Interviewer: The target is a Clan AA aspartic protease from Candidatus Gottesmanbacteria, possibly just one domain of it: MIYLSASHHPHAKVHVKFNNTWSTVDCLIDTGFSSGIALPVKYLSLINERAKWRQSFELADGSLVELDVYKLSIRYADKTKIVSAIFSQGKDALLGVEFLDGYSLFLDLKNYKVSLS

The starting binder is a nanobody, numbered sequentially along its chain: QVQLQESGGGLVQAGGSLRLSCAASGRTSSIFLMGWFRQAPGKEREFVAAVIWSDGTIYNADSVKGRFTISRDNAKNTVSLQMNSLKPEDTAVYYCAAFVSSGGGFGLPTYWGQGTQVTVSS

Where does it sit?

Designer: Its CDR3 loop lies along the target's Phe87, Ser88 and Gln89, while CDR1, CDR2 and framework residues cover a helical patch around the target's Val41 and Leu44. All structures and binding effects here are computed predictions, not measurements.

Interviewer: What happens on changing leucine 108 to serine, in CDR3?

Designer: Predicted binding is much weaker, and the model cannot place the binder reliably. Leu108 rests against the target's Phe87, Ser88 and Gln89, with a backbone hydrogen bond to Phe87. Serine is probably too small and polar to fill that space. The starting sequence remains the working design.

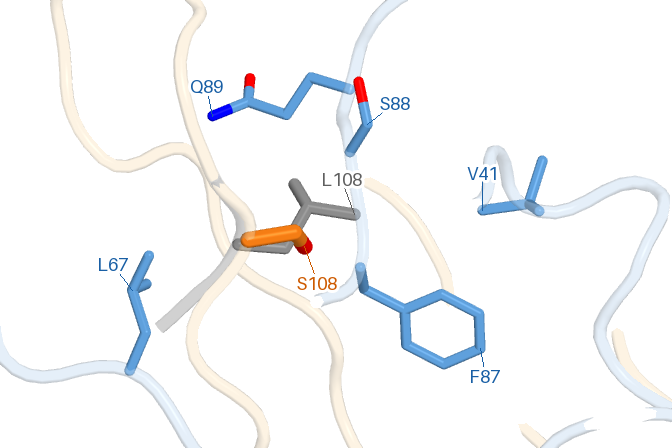
Leucine 108 to serine near the target's Phe87, Ser88 and Gln89, with the old side chain gray, the new one orange and target residues blue. Dashes in these pictures mark polar contacts in a single prediction; the description keeps to bonds found in a majority of the models.

Interviewer: What about phenylalanine 106 to tryptophan with proline 109 to isoleucine, both in CDR3?

Designer: The pair is predicted to strengthen binding and becomes the working design. Trp106 keeps the contacts with the target's Phe33 and Ile86 and the backbone bond to Gln89, and its larger ring also reaches Ala38, Ser88 and Leu94. Ile109 trades the target's Val65 for Arg54 and Glu66, keeping Leu67. The backbones of binder residues 108 and 110 now bond to the target's Asp68. A better-filled hydrophobic pocket or a loop freed from proline could each help, so neither substitution gets sole credit.

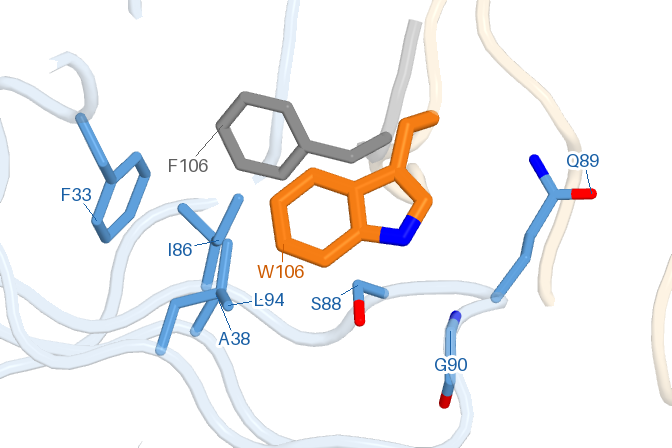
Phenylalanine 106 to tryptophan among the target's Phe33, Ala38, Ile86 and Leu94.

Interviewer: And glycine 104 to serine, in the same loop?

Designer: That is computed to be unfavorable, so glycine stays. Either residue only grazes the target's Leu59, but the framework's Glu44 and Arg45 lose touch with the target's Asn48 and Arg50. The local contacts don't explain this, though the loop may need glycine's flexibility.

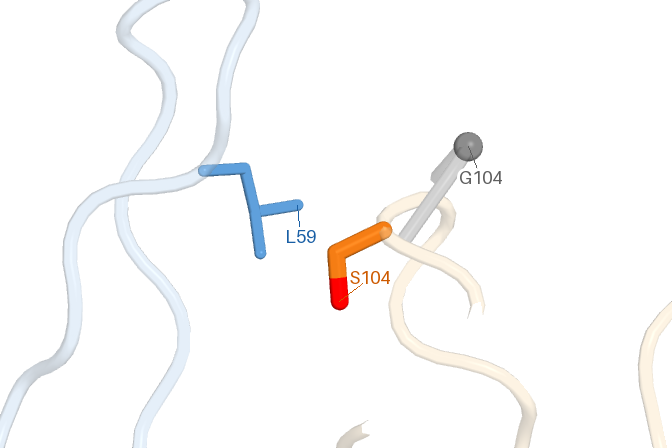
Glycine 104 to serine near the target's Leu59, with the old binder laid onto the new pose.

Interviewer: How does leucine 108 to serine fare in the current working design?

Designer: Predicted binding is weaker, and leucine stays. Ser108 hydrogen-bonds to the backbone of the target's Asp68 and Phe87 but gives up leucine's packing. The binder's Trp106 also loses the target's Ala38, Ser88 and Gln89. New contacts with the target's Ile47 and Glu49 apparently don't compensate.

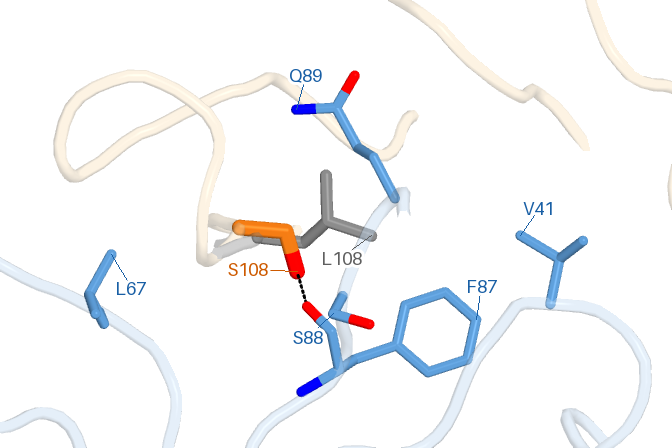
Leucine 108 to serine beside the target's Phe87, Ser88 and Gln89.

Interviewer: What does serine 101 to aspartate do in CDR3?

Designer: It is predicted to strengthen binding and joins the working design. Ser101 hydrogen-bonds to the target's Gln89, whereas aspartate merely brushes it, and the binder's Gly105 loses its bond there too. The binder's Trp112 gains contact with the target's Arg50, while its Glu44 approaches the like-charged Glu49. These contacts offer no clear explanation.

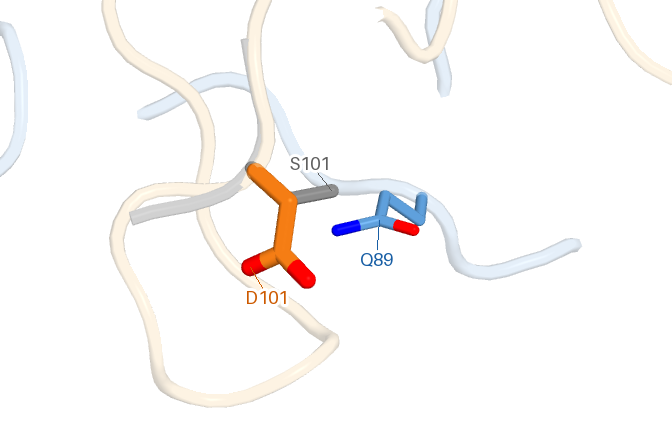
Serine 101 to aspartate beside the target's Gln89.

Interviewer: Suppose we combine serine 102 to isoleucine and leucine 108 to threonine, both in CDR3.

Designer: The combination is computed to be highly unfavorable, with no dependable bound arrangement, and is dropped. Isoleucine cannot make Ser102's side-chain hydrogen bond to the backbone of the target's Glu66, and threonine offers less nonpolar surface to the target's Phe87. Either could be responsible.

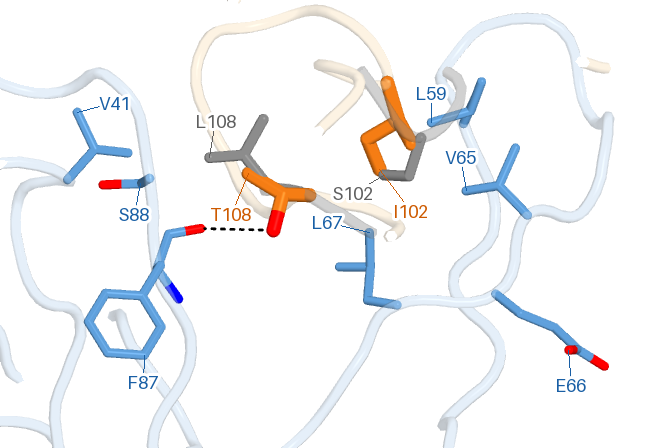
Serine 102 to isoleucine and leucine 108 to threonine, with the target's Val65, Glu66 and Phe87.

Interviewer: How about phenylalanine 32 to tryptophan in CDR1, with tyrosine 111 to glutamine in CDR3?

Designer: Together they are predicted to weaken binding, so neither is kept. Phe32 touches the target's Val41 and Gln89, but tryptophan retains only Gln89. Gln111 loses tyrosine's faint contact with the target's Arg54, and the binder's Trp112 leaves Arg50. The two effects can't be separated.

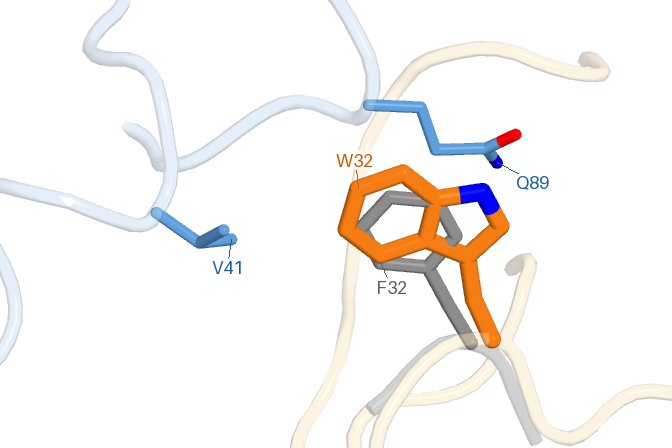
Phenylalanine 32 to tryptophan near the target's Val41 and Gln89.

Interviewer: And phenylalanine 32 to leucine with leucine 108 to phenylalanine?

Designer: Predicted binding is far weaker, and the working design stands. Leu32 misses the target's Val41. Phe108 reaches that valine but loses the backbone bond to the target's Phe87, while the binder's Leu33 and Trp106 lose the target's Leu44 and Leu94, respectively. The ring may push the loop out of place, though either substitution could contribute.

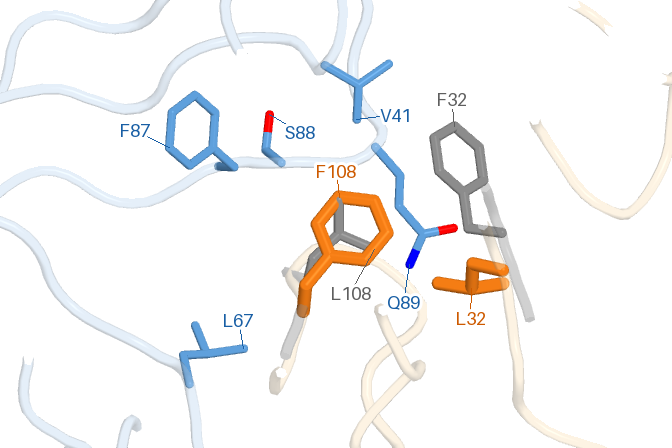
Phenylalanine 32 to leucine and leucine 108 to phenylalanine around the target's Val41, Phe87 and Gln89.

Interviewer: What about serine 102 to methionine?

Designer: It is computed to be unfavorable, and serine remains. The hydrogen bond to the backbone of the target's Glu66 disappears, and methionine only skims Val65 and Glu66. A small hydroxyl seems to suit this exposed backbone better than a long nonpolar chain.

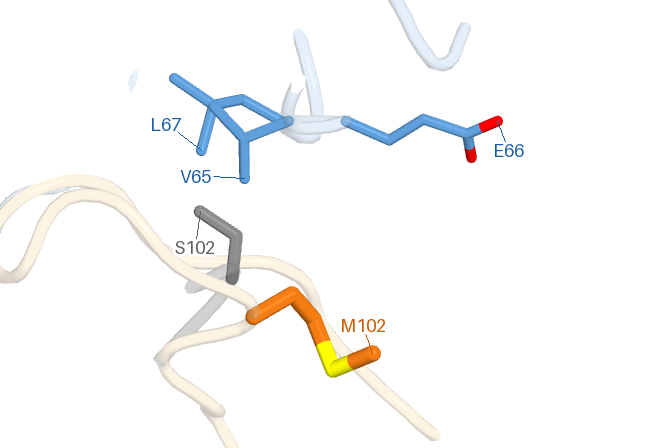
Serine 102 to methionine beside the target's Val65, Glu66 and Leu67.

Interviewer: What if phenylalanine 32 to tyrosine comes with aspartate 101 to serine?

Designer: Predicted binding is weaker, so the pair is set aside. Tyr32 keeps the target's Val41 and Gln89 and adds a hydrogen bond to the Gln89 backbone, while Ser101 regains its own bond to that residue. Extra hydrogen bonds need not help, perhaps because these groups already bond well to water.

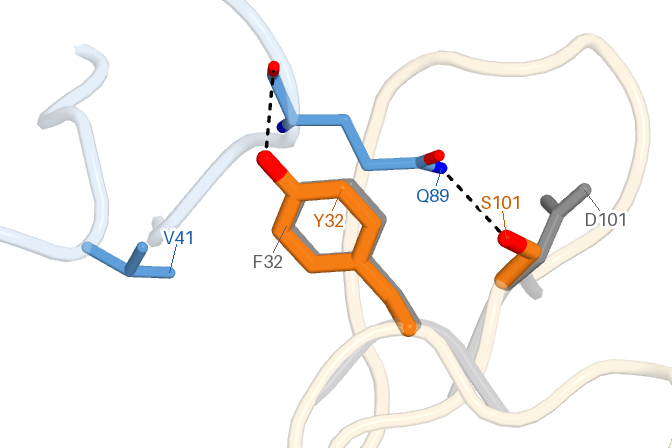
Phenylalanine 32 to tyrosine and aspartate 101 to serine near the target's Val41 and Gln89.

Interviewer: And phenylalanine 32 to tyrosine alone?

Designer: Predicted binding is essentially unchanged, and phenylalanine stays. Tyrosine covers the same target residues, Val41 and Gln89, although the binder's Ile52 slips off Val41. This points to the loss of Asp101 as the likelier problem in the previous variant.

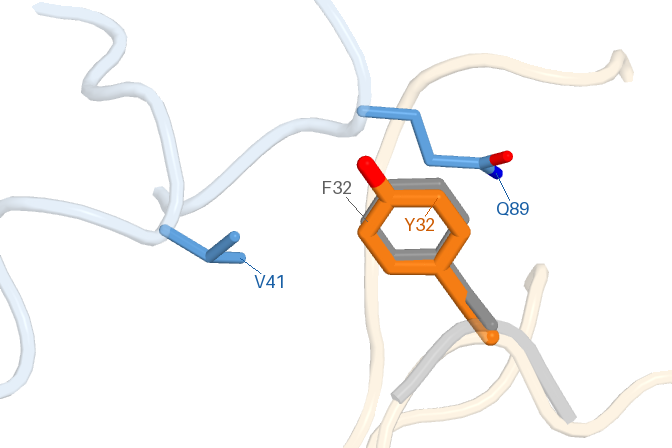
Phenylalanine 32 to tyrosine against the target's Val41 and Gln89.

Interviewer: What comes of threonine 110 to serine, in CDR3?

Designer: Predicted binding is stronger, and this variant becomes the working design. Both residues bond through their backbone to the target's Arg54 and Asp68, and through their hydroxyl to Asp68. Shedding a methyl group might ease that geometry, but the unchanged contacts don't establish why.

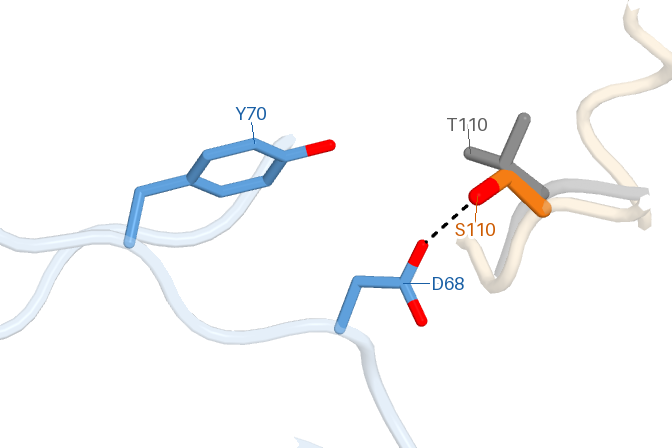
Threonine 110 to serine near the target's Asp68 and Tyr70.

Interviewer: How does leucine 108 to tyrosine compare?

Designer: It is predicted to weaken binding sharply, so leucine stays. Tyrosine still lies against the target's Phe87, Ser88 and Gln89, but the backbone bond to Phe87 goes, as it does with phenylalanine. The binder's Leu33, Phe47 and Trp106 lose the target's Val41, Leu44 and Ala38, respectively. An aromatic ring appears too bulky here.

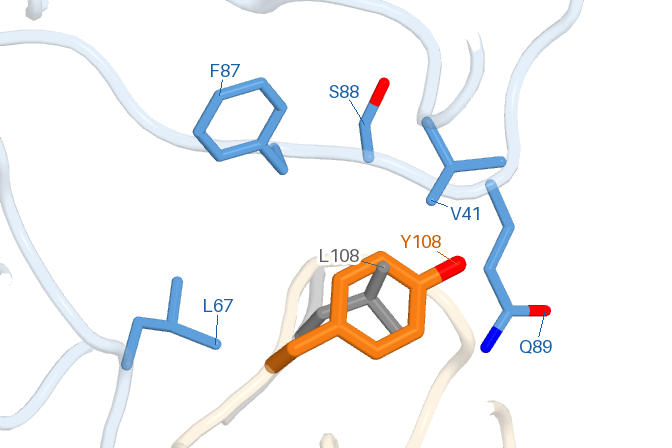
Leucine 108 to tyrosine beside the target's Val41, Phe87 and Gln89.

Interviewer: And its neighbor, glycine 107 to leucine?

Designer: That is computed to be strongly unfavorable, and glycine is retained. Gly107 sits lightly against the target's Leu67 and residues 87 to 89. Leucine presses against Leu67 and Ile86, but the binder's Trp106 loses Ile86, Leu108 loses its bond to the target's Asp68, and Ile109 leaves Arg54. The added side chain seems to displace its neighbors.

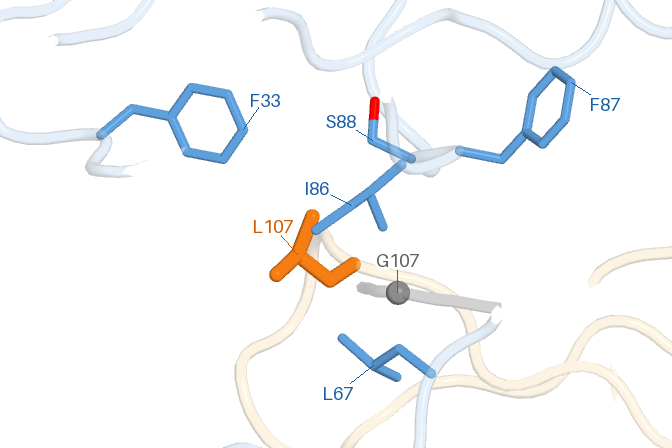
Glycine 107 to leucine among the target's Leu67, Ile86 and Phe87.

Interviewer: What about phenylalanine 32 to serine?

Designer: Predicted binding is much weaker, so phenylalanine remains. Serine hydrogen-bonds to the target's Gln89 but loses the ring's packing against Val41 and Gln89, and the binder's Phe47 comes away from the target's Leu44. One polar bond seems a poor substitute for that surface.

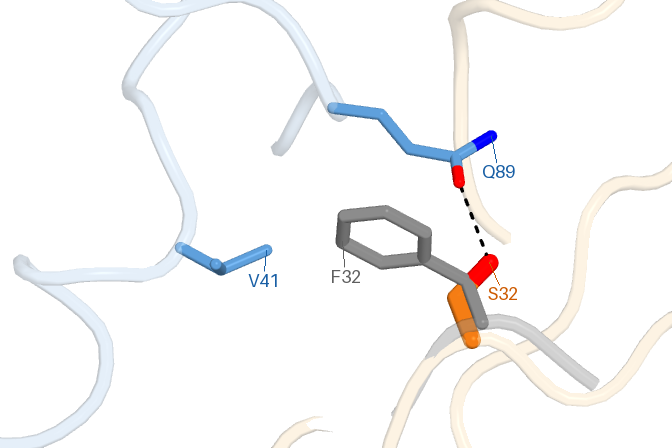
Phenylalanine 32 to serine near the target's Val41 and Gln89.

Interviewer: And isoleucine 109 to histidine?

Designer: Predicted binding is about the same, and isoleucine stays. Histidine keeps isoleucine's current contacts with the target's Arg54, Glu66 and Asp68, adding Leu67 and a hydrogen bond to the Glu66 backbone. This largely polar patch appears to accept either side chain.

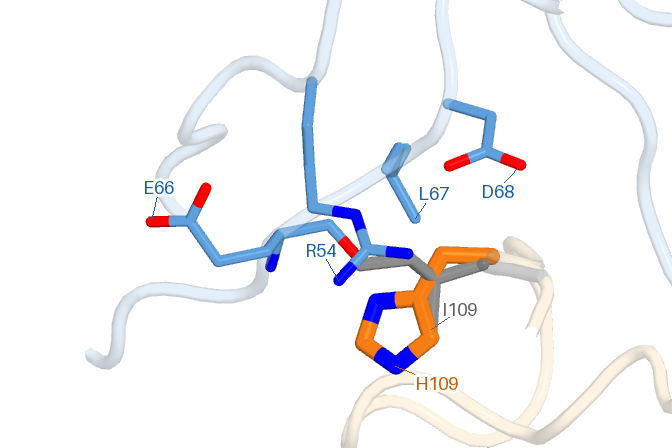
Isoleucine 109 to histidine beside the target's Arg54, Glu66, Leu67 and Asp68.

Interviewer: Which design is best overall?

Designer: The one carrying serine 101 to aspartate, phenylalanine 106 to tryptophan, proline 109 to isoleucine and threonine 110 to serine. Its predicted binding is far stronger than at the start, with a confidently modelled interface: QVQLQESGGGLVQAGGSLRLSCAASGRTSSIFLMGWFRQAPGKEREFVAAVIWSDGTIYNADSVKGRFTISRDNAKNTVSLQMNSLKPEDTAVYYCAAFVDSGGGWGLISYWGQGTQVTVSS

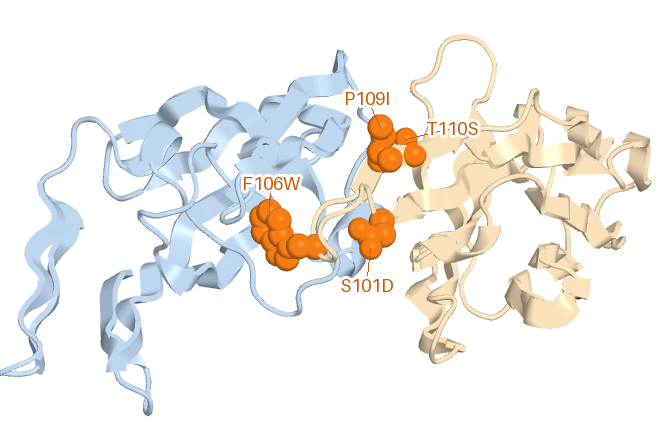
The final complex, with the target pale blue, the binder pale orange and side chains that differ from the start as orange spheres.

Interviewer: So what does this target want from a binder?

Designer: The predictions favor a CDR3 that hydrogen-bonds through its backbone to the target's Asp68, Phe87 and Gln89. Leucine suits binder position 108, against Phe87. Tryptophan at 106 fills the target's pocket of Phe33, Ile86 and Leu94, though its benefit appears only in a pair with Ile109, where histidine does as well. Position 32 favors phenylalanine or tyrosine over the target's Val41, with the binder's Leu33, Phe47 and Phe99 covering the target's Leu44. Serine suits 102 and 110, and aspartate suits 101 for unclear reasons.

The predictions argue against replacing the glycines at 104 and 107, putting small polar or aromatic residues at 108, lengthening the side chain at 102, and trading hydrophobic packing for a lone hydrogen bond.